Engineer: The target is an alkyl hydroperoxide reductase from Bacteroidota: MKRQILMMAMLLLSTISFAQEEKTNIEQKKLPSVSLRTVDGDQVNTGGLGIKGPIIITFWASWCPTCKRELGTLSDLYTDWKDETGVTIVAVSLDDEKTKNNVPTLVNASGWEFLVLMDSNSDFKRAMGVNNTPHTFLINESGEIVYSRNNYAPGDEDLLYEALLKLKK

The starting binder is a nanobody: EVQLVESGGGLVQPGGSLTLSCAASGFTFDLWYMAWYRQAPGKKRELVAAITTGGGTKYMDSVKGRFTISRDNAKNSVYLQMNSLRAEDTAVYYCARLYRRGYRVASWGQGTLVTVSS

The two are predicted to dock like this:
């Protein structure tokens, strides 16, 4: 009786583990395919970026101070993170027709070396389920979304770094 | 919130020994390199010893053979065993959490004072 109750509790833990394996479907969500342009005007498709290695995708806007703080921090870390992990940072601007021309000026003045995509119609924002900026994703080498965080506070980049390091497993 | 809390500092005579401890919280401890730095009055903060996730160690030349850095991932702690202490070892000692590439410091502890005097 007591051993069967213990075995049933172990089976419940097994079903939790099985549910965890089914939750890999959520972690295995792929990047949607959306046609965007780079800040330089080149056309790209988000479902086939041709990037080897992990990808950080950060949704931002030129009018978003919190976004710019995060991207400034990521810019300072980028060379070291790229050398260590092979990561590429993709900054997706949500600036609309009114503000989109501020983006090239800000990127050049800031010296950011990110791949910068223009999502002026918010098509990629909606496809990724993003409501508010900033929002940051980590994409593994299989194209699966494995990390998602809305908003930013100083220090949150350390959680992103831990997620990058865990991809080696 | 990341916290690094040093303890074990104090007054010790030359030739003595002291063990520093750093209790870490607020991050996944075993993913990060860890280190001890020190700062003597009027001097720049300098690396004393570092330890990798796999237990590899690195020491400044003046402490090799006298100091031993270690970590306990189960206790989220890093230690500095200091033997054969000298007056020039007098400093505030800081625990540091490091990114792996370039040994860049991500966060600092508040420090613990070590005074070596006769």
């Amino acid at each position: 009786m007591k051993r069967q109750i213990l075995m049933m509790a172990m089976l419940l833990l097994s079903t939790i583990s099985f549910a965890q394996e089914e939750k890999t479907n959520i972690e295995q969500k792929k990047l949607p395919s959306v046609s965007l342009r780079t800040v330089d005007g080149d056309q790209v498709n988000t479902g086939g970026l041709g990037i080897k290695g992990p990808i950080i995708i950060t949704f931002w806007a030129s009018w978003c101070p919190t976004c710019k703080r995060e991207l400034g921090t990521l810019s300072d870390l980028y060379t070291d993170w790229k050398d260590e992990t092979g990561v590429t940072i993709v900054a997706v601007s949500l600036d609309d027709e009114k503000t989109k021309n501020n983006v090239p000026t800000l990127v050049n003045a800031s010296g950011w070396e990110f791949l910068v995509l223009m999502d002026s119609n918010s098509d990629f924002k909606r496809a990724m389920g993003v409501n508010n900026t900033p929002h940051t994703f980590l994409i593994n080498e299989s194209g699966e979304i494995v990390y998602s965080r809305n908003n930013y506070a100083p220090g949150d980049e350390d959680l992103l770094y831990e997620a990058l390091l865990k991809l080696k497993k | 919130e990341v916290q690094l809390v040093e303890s074990g500092g104090g007054l010790v005579q030359p030739g003595g020994s002291l063990t520093l401890s750093c209790a870490a919280s607020g991050f996944t401890f075993d993913l990060w390199y860890m280190a001890w730095y020190r700062q003597a009055p009027g001097k720049k903060r300098e690396l004393v010893a570092a330890i990798t996730t796999g237990g590899g160690t690195k020491y400044m030349d003046s402490v090799k053979g006298r100091f031993t850095i270690s970590r306990d991932n189960a206790k989220n702690s890093v230690y500095l065993q200091m033997n054969s202490l000298r007056a020039e070892d007098t400093a505030v000692y800081y625990c540091a959490r490091l990114y792996r590439r370039g040994y860049r410091v991500a966060s600092w502890g508040q420090g613990t004072l070590v005074t070596v005097s006769s």

Where does it sit?

Analyst: On a mostly helical, acidic patch. Numbering each chain sequentially, the target presents Asp76, Asp80, Asp83, Glu84, Glu157, Asp158 and Glu162, along with Leu77, Trp81, Tyr161, Leu165, Lys166 and Lys168. The nanobody meets it through CDR1 and CDR3. None of these binders has been made or tested; the structures and binding effects are all computed.

Engineer: The first candidate is T28H, in CDR1. Binder Thr28 hydrogen-bonds to target Glu162 through both backbone and side chain. What is the consequence for binding?

Analyst: Greatly reduced binding is predicted. The candidate has no reliable placement, so its contacts are unknown. A bulky ring probably cannot reproduce the small hydroxyl's bond.

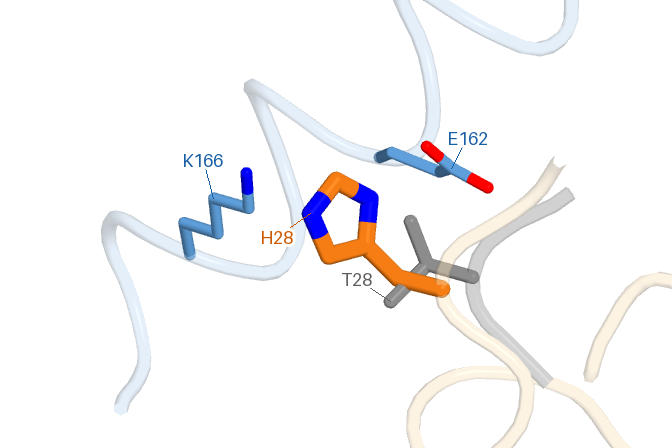
T28H, with the old side chain in gray, the new one in orange, and target Glu162 and Lys166 in blue. These views use one predicted model apiece and draw its polar contacts as dashes; the text goes by what most predictions agree on, which may be fewer bonds.

Engineer: In CDR3, binder Arg101 lies against target Asp80, Asp83 and Glu84, forming a salt bridge with Asp83. Assess whether R101N damages binding.

Analyst: It does; predicted binding suffers, and the pose is uncertain. Short, neutral asparagine presumably gives up the attraction to that acidic cluster.

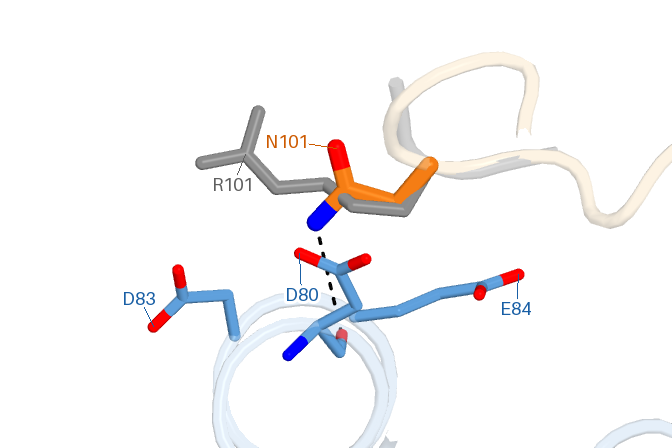
R101N beside target Asp80, Asp83 and Glu84.

Engineer: Binder Arg100 rests on target Glu84 and Leu165, with a backbone hydrogen bond to Tyr161. True or false: R100F costs some binding.

Analyst: True, the predicted loss is large. No dependable pose emerges, but a rigid, wholly nonpolar ring seems a poor neighbour for target Glu84.

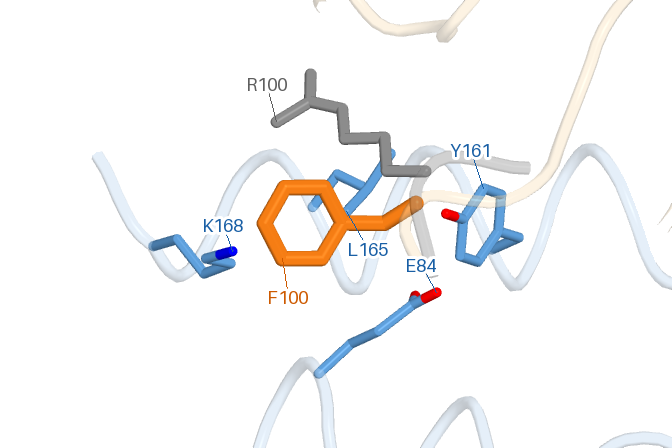
R100F with target Glu84, Tyr161, Leu165 and Lys168.

Engineer: Binder Arg97, in CDR3, forms a salt bridge with target Asp158. Is R97Q an upgrade?

Analyst: No, a steep predicted downgrade, with no trustworthy placement. Glutamine can hydrogen-bond but has no charge, which suggests that the ion pair matters.

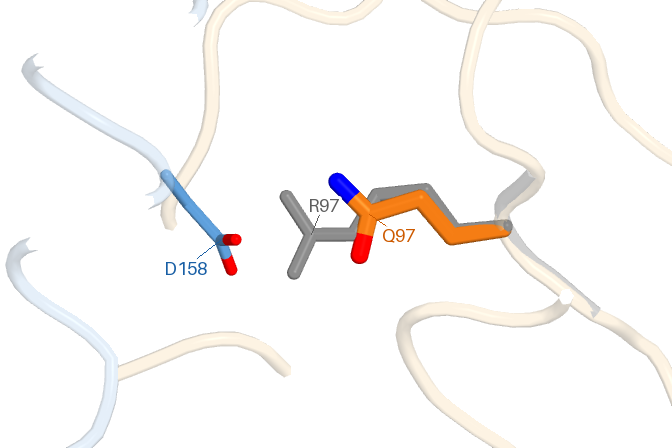
R97Q laid onto the parent's pose, with target Asp158.

Engineer: R101K replaces the binder arginine that touches target Asp80 and Glu84 and pairs with Asp83. Claim: this candidate binds better than the parent. Agree or disagree?

Analyst: Agree, it is predicted to bind better, and it becomes the parent. Binder Lys101 touches only target Asp80, without the salt bridge, so the contacts don't explain the gain. It does keep a positive charge near the acids.

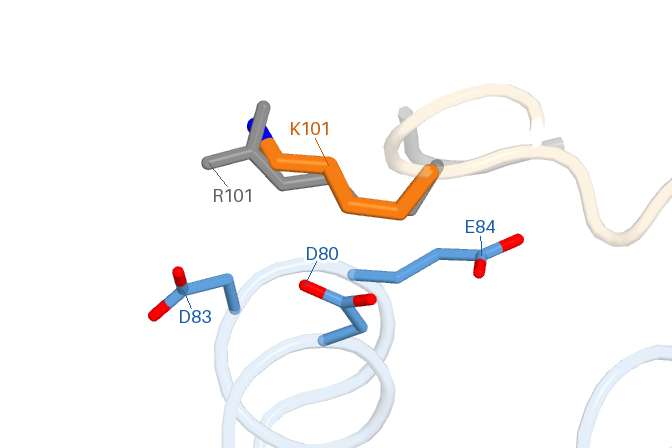
R101K near target Asp80, Asp83 and Glu84.

Engineer: Binder Lys101 now leans on target Asp80. Does K101I weaken or strengthen the grip?

Analyst: It sharply weakens the predicted grip. Isoleucine touches both Asp80 and Glu84 on the target, but a branched hydrocarbon probably shields those carboxylates from water without offering a countercharge.

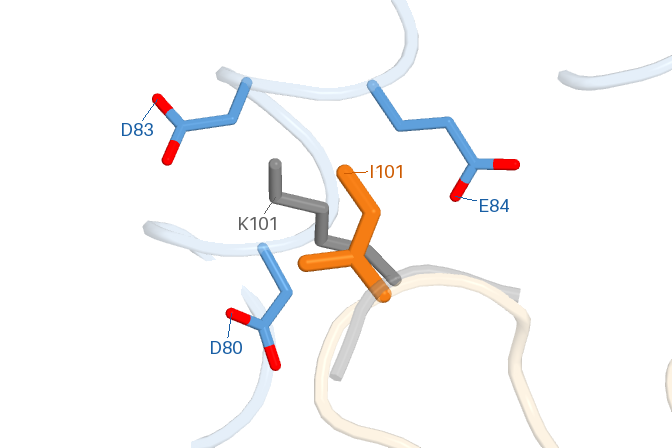
K101I alongside target Asp80, Asp83 and Glu84.

Engineer: Binder Tyr99, in CDR3, nestles against target Leu77, Trp81 and Tyr161 and hydrogen-bonds to Asp158. Summarise what Y99Q does to binding.

Analyst: Much weaker binding is expected, and the pose is unresolved. Glutamine retains a polar tip but likely lacks the broad, flat surface needed to cover those hydrophobic side chains.

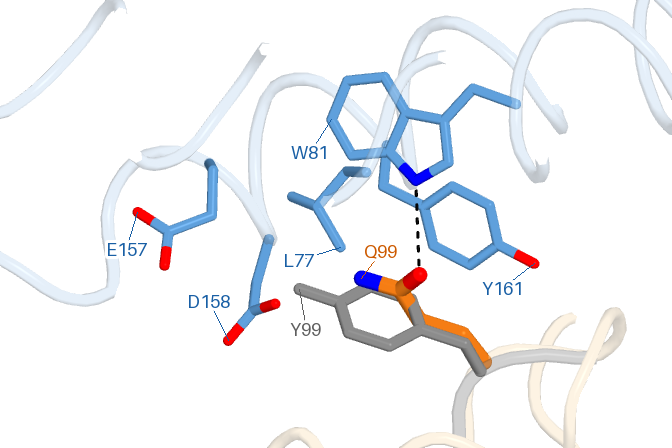
Y99Q among target Leu77, Trp81, Glu157, Asp158 and Tyr161.

Engineer: Binder Thr53, in CDR2, has no lasting contact with the target. Does T53D damage binding?

Analyst: It doesn't; predicted binding improves, and the parent now carries R101K and T53D. Binder Asp53 makes no consistent contact either, so the interface offers no explanation. An effect on loop shape is possible, but speculative.

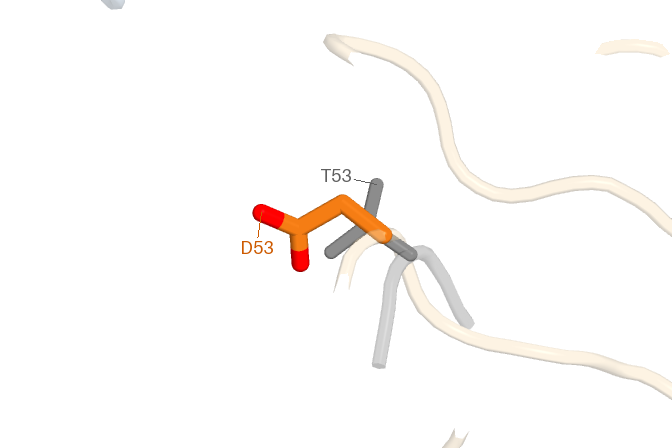
T53D, with no target residue close enough to be drawn.

Engineer: In this parent, binder Arg100 still meets target Glu84, Leu165 and Tyr161, and lies near the similarly charged Lys168. True or false: R100Y sacrifices binding.

Analyst: True, binding is predicted to fall. Tyrosine preserves the packing on target Glu84 and Leu165 and the backbone bond to Tyr161, and removes the like-charge pairing. Losing the positive charge near Glu84 may outweigh that relief.

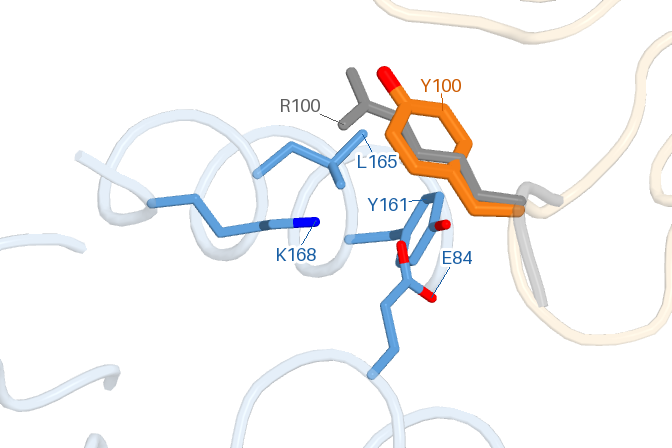
R100Y beside target Glu84, Tyr161, Leu165 and Lys168.

Engineer: R100E reverses the charge of that arginine, which lies on target Glu84 and Leu165, close to Lys168. Is it an upgrade?

Analyst: No, a major downgrade in the prediction. Binder Glu100 gains a salt bridge to target Lys168 and has backbone bonds to Glu84 and Tyr161, while binder Lys101 adds contacts with target Asp83 and Glu84. But the glutamate leaves target Leu165 and presses against the negative Glu84. Repulsion and lost packing plausibly cost more than the new contacts return.

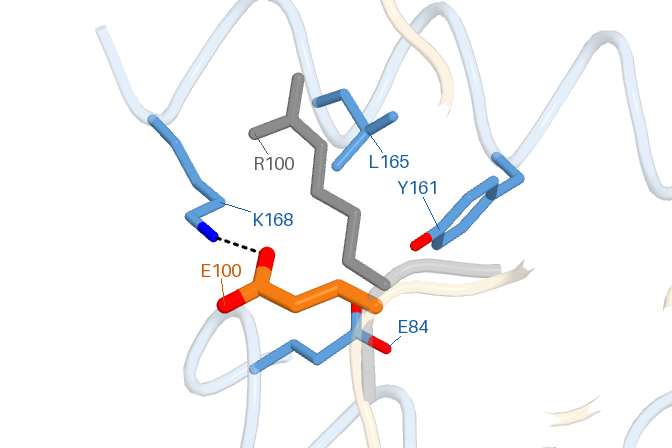
R100E with target Glu84, Tyr161, Leu165 and Lys168.

Engineer: Y99L replaces the binder tyrosine that covers target Leu77, Trp81 and Tyr161 and bonds to Asp158. Claim: it beats the parent. Agree or disagree?

Analyst: Disagree; it is predicted to bind far worse and cannot be placed with confidence. Since neither polar glutamine nor hydrophobic leucine substitutes, the site probably wants tyrosine's combination of ring and hydroxyl.

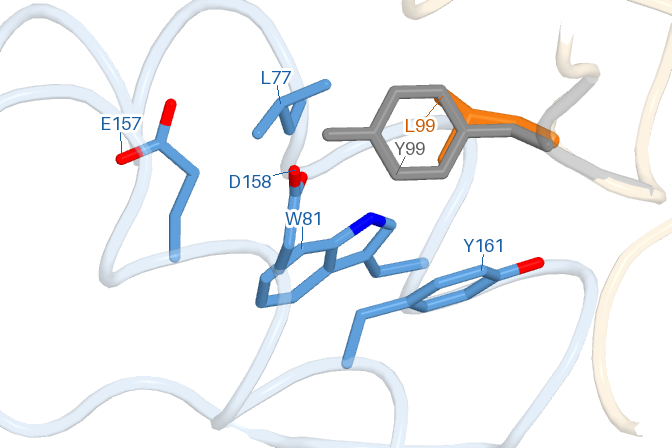
Y99L amid target Leu77, Trp81, Glu157, Asp158 and Tyr161.

Engineer: Binder Arg104, in CDR3, hydrogen-bonds to the backbone of target Asp76, touches Leu77 and forms a salt bridge with Asp80. Does R104K loosen or tighten the hold?

Analyst: Neither, the modelled hold is essentially unchanged, and the parent keeps arginine. Lysine retains only the contact with target Leu77. The lost polar bonds may add little as long as the charge and packing remain.

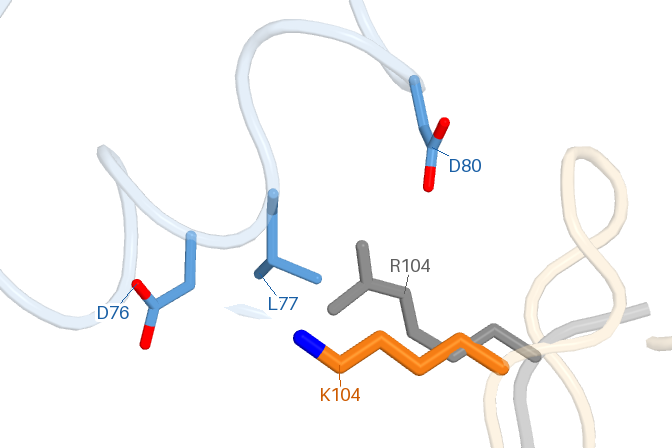
R104K near target Asp76, Leu77 and Asp80.

Engineer: R100L replaces the binder arginine lying against target Glu84 and Leu165, its backbone bonded to Tyr161. Sum up the effect on binding.

Analyst: Strongly reduced predicted binding. Leucine keeps the backbone bond and contacts target Tyr161 and Leu165, but leaves Glu84. Binder Lys101 also trades its contact with target Asp80 for a salt bridge to Asp83. Hydrophobic packing apparently cannot replace arginine's long chain and positive tip.

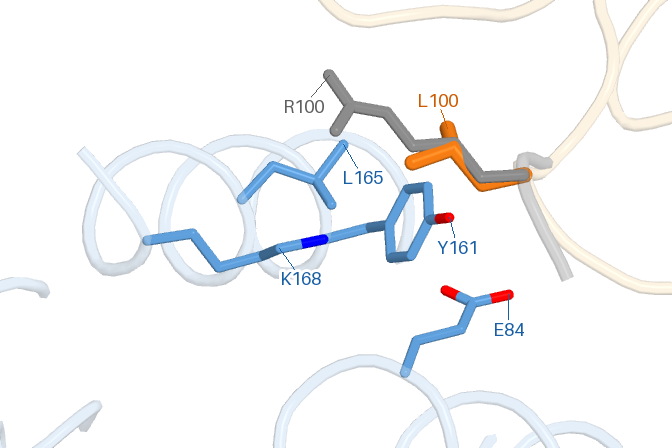
R100L alongside target Glu84, Tyr161, Leu165 and Lys168.

Engineer: Binder Trp32, in CDR1, spans target Asp158, Tyr161 and Glu162 and hydrogen-bonds to Glu162. Assess whether W32L harms binding.

Analyst: It does; computed binding suffers badly, with no settled pose. Leucine has neither the indole's wide face nor its hydrogen-bond donor, and either loss could be responsible.

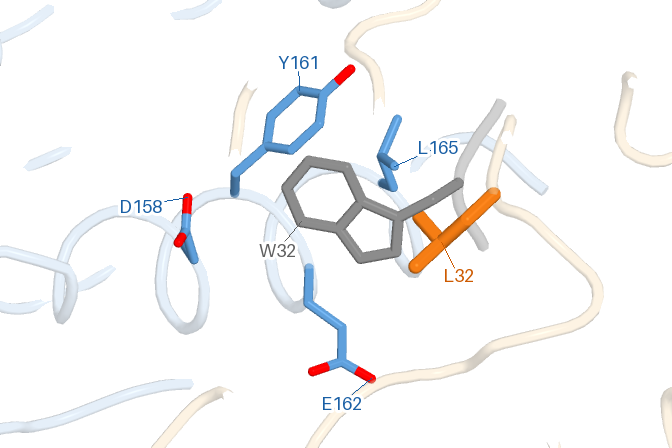
W32L with target Asp158, Tyr161, Glu162 and Leu165.

Engineer: Binder Thr28 holds target Glu162 through backbone and hydroxyl. True or false: T28K gives up some binding.

Analyst: True, and the predicted loss is heavy. Lysine keeps the backbone bond and lies against target Glu162, but loses the side-chain bond and brings its charge near Lys166. Repulsion may contribute, though histidine's similar result points to the loss of a small, well-placed hydroxyl.

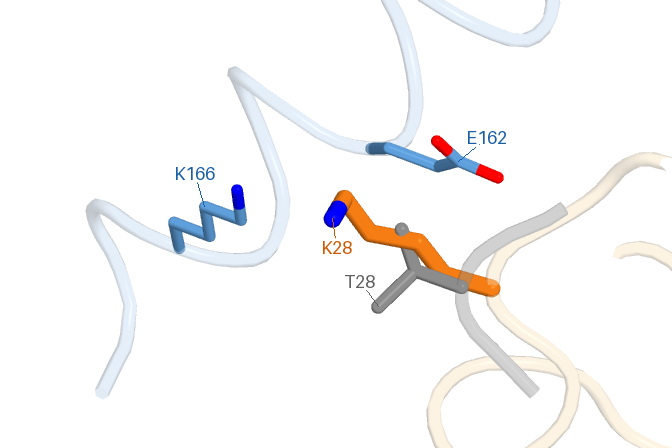
T28K beside target Glu162 and Lys166.

Engineer: K101I comes up again, now on the parent carrying T53D, where binder Lys101 touches target Asp80. Is it an upgrade here?

Analyst: No, it is again a large predicted downgrade. Isoleucine contacts target Asp80, Asp83 and Glu84 this time. Touching more of an acidic surface seems to be no help when the side chain is nonpolar.

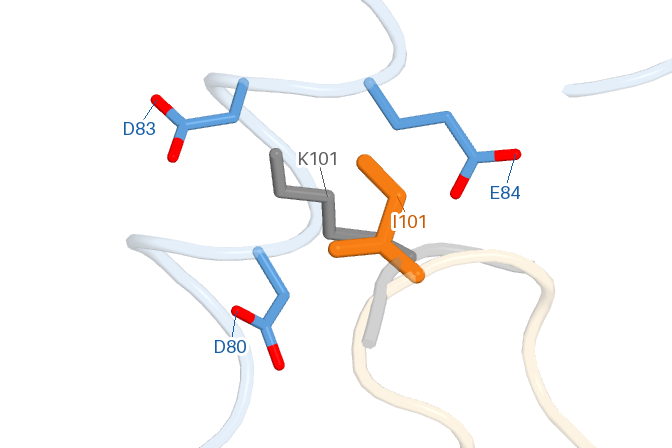
K101I with target Asp80, Asp83 and Glu84.

Engineer: Binder Phe27, in CDR1, only grazes target Glu162. Claim: F27L binds better than the parent. Agree or disagree?

Analyst: Disagree; it is expected to bind worse. Leucine also just brushes target Glu162, so contacts don't account for the drop. The phenyl ring may support the loop that positions binder Thr28 and Trp32.

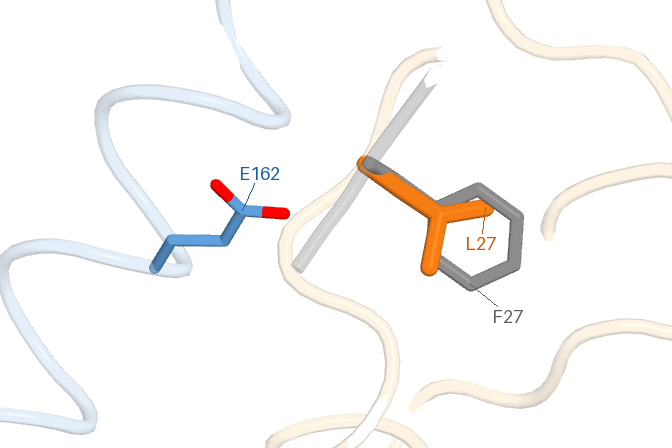
F27L near target Glu162.

Engineer: Binder Ala106, in CDR3, makes no persistent target contact. Does A106S weaken or strengthen the grip?

Analyst: It strengthens the predicted grip, and the edit is carried forward. Binder Ser106 hydrogen-bonds to target Asp158, and binder Tyr99 now also rests against that aspartate. The added hydroxyl likely reinforces the network that binder Arg97 and Tyr99 already form there, with little extra bulk.

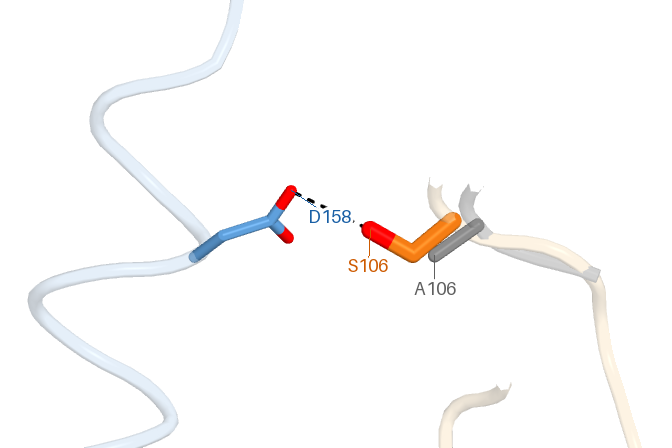
A106S beside target Asp158.

Engineer: Which candidate ranks best overall?

Analyst: The one combining R101K, T53D and A106S. It is predicted to bind far better than the start, with a confidently modelled interface. Its sequence is: EVQLVESGGGLVQPGGSLTLSCAASGFTFDLWYMAWYRQAPGKKRELVAAITDGGGTKYMDSVKGRFTISRDNAKNSVYLQMNSLRAEDTAVYYCARLYRKGYRVSSWGQGTLVTVSS

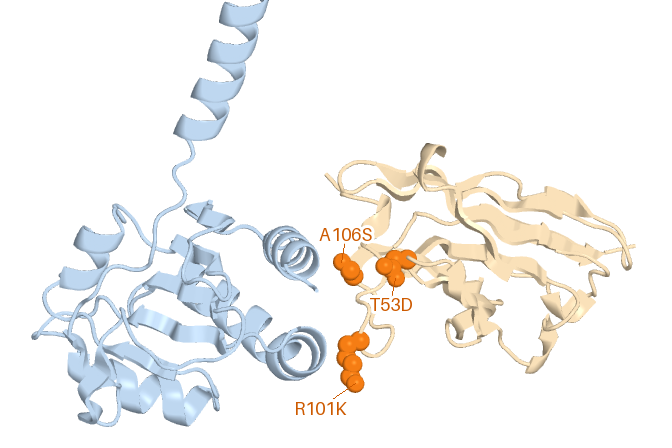
The whole final complex, with the target in pale blue, the binder in pale orange and the side chains that differ from the start as orange spheres.

Engineer: What does this target want from a binder?

Analyst: The predictions favor aromatic packing surrounded by well-placed hydrogen bonds and positive charges. Binder Trp32 and Tyr99 both lie against target Tyr161, and each also bonds to an acid. Target Glu162 is best served by a small hydroxyl at binder position 28, with binder Leu31 packing alongside. Target Asp158 is suited by the charge of binder Arg97 and the hydroxyl of Ser106.

Facing the target's acids from Asp76 to Glu84, the binder does best with long, positive side chains: arginine at 100, lysine at 101, and either at 104. Binder Phe27 and Asp53 are also favored, for reasons their contacts don't reveal.

The predictions argue against shrinking the binder's aromatics, enlarging Thr28, or removing the positive charge at 97, 100 or 101. They also warn against judging an edit by added contacts alone: a new salt bridge or extra packing can accompany weaker predicted binding when the side chain is mismatched with its other neighbours.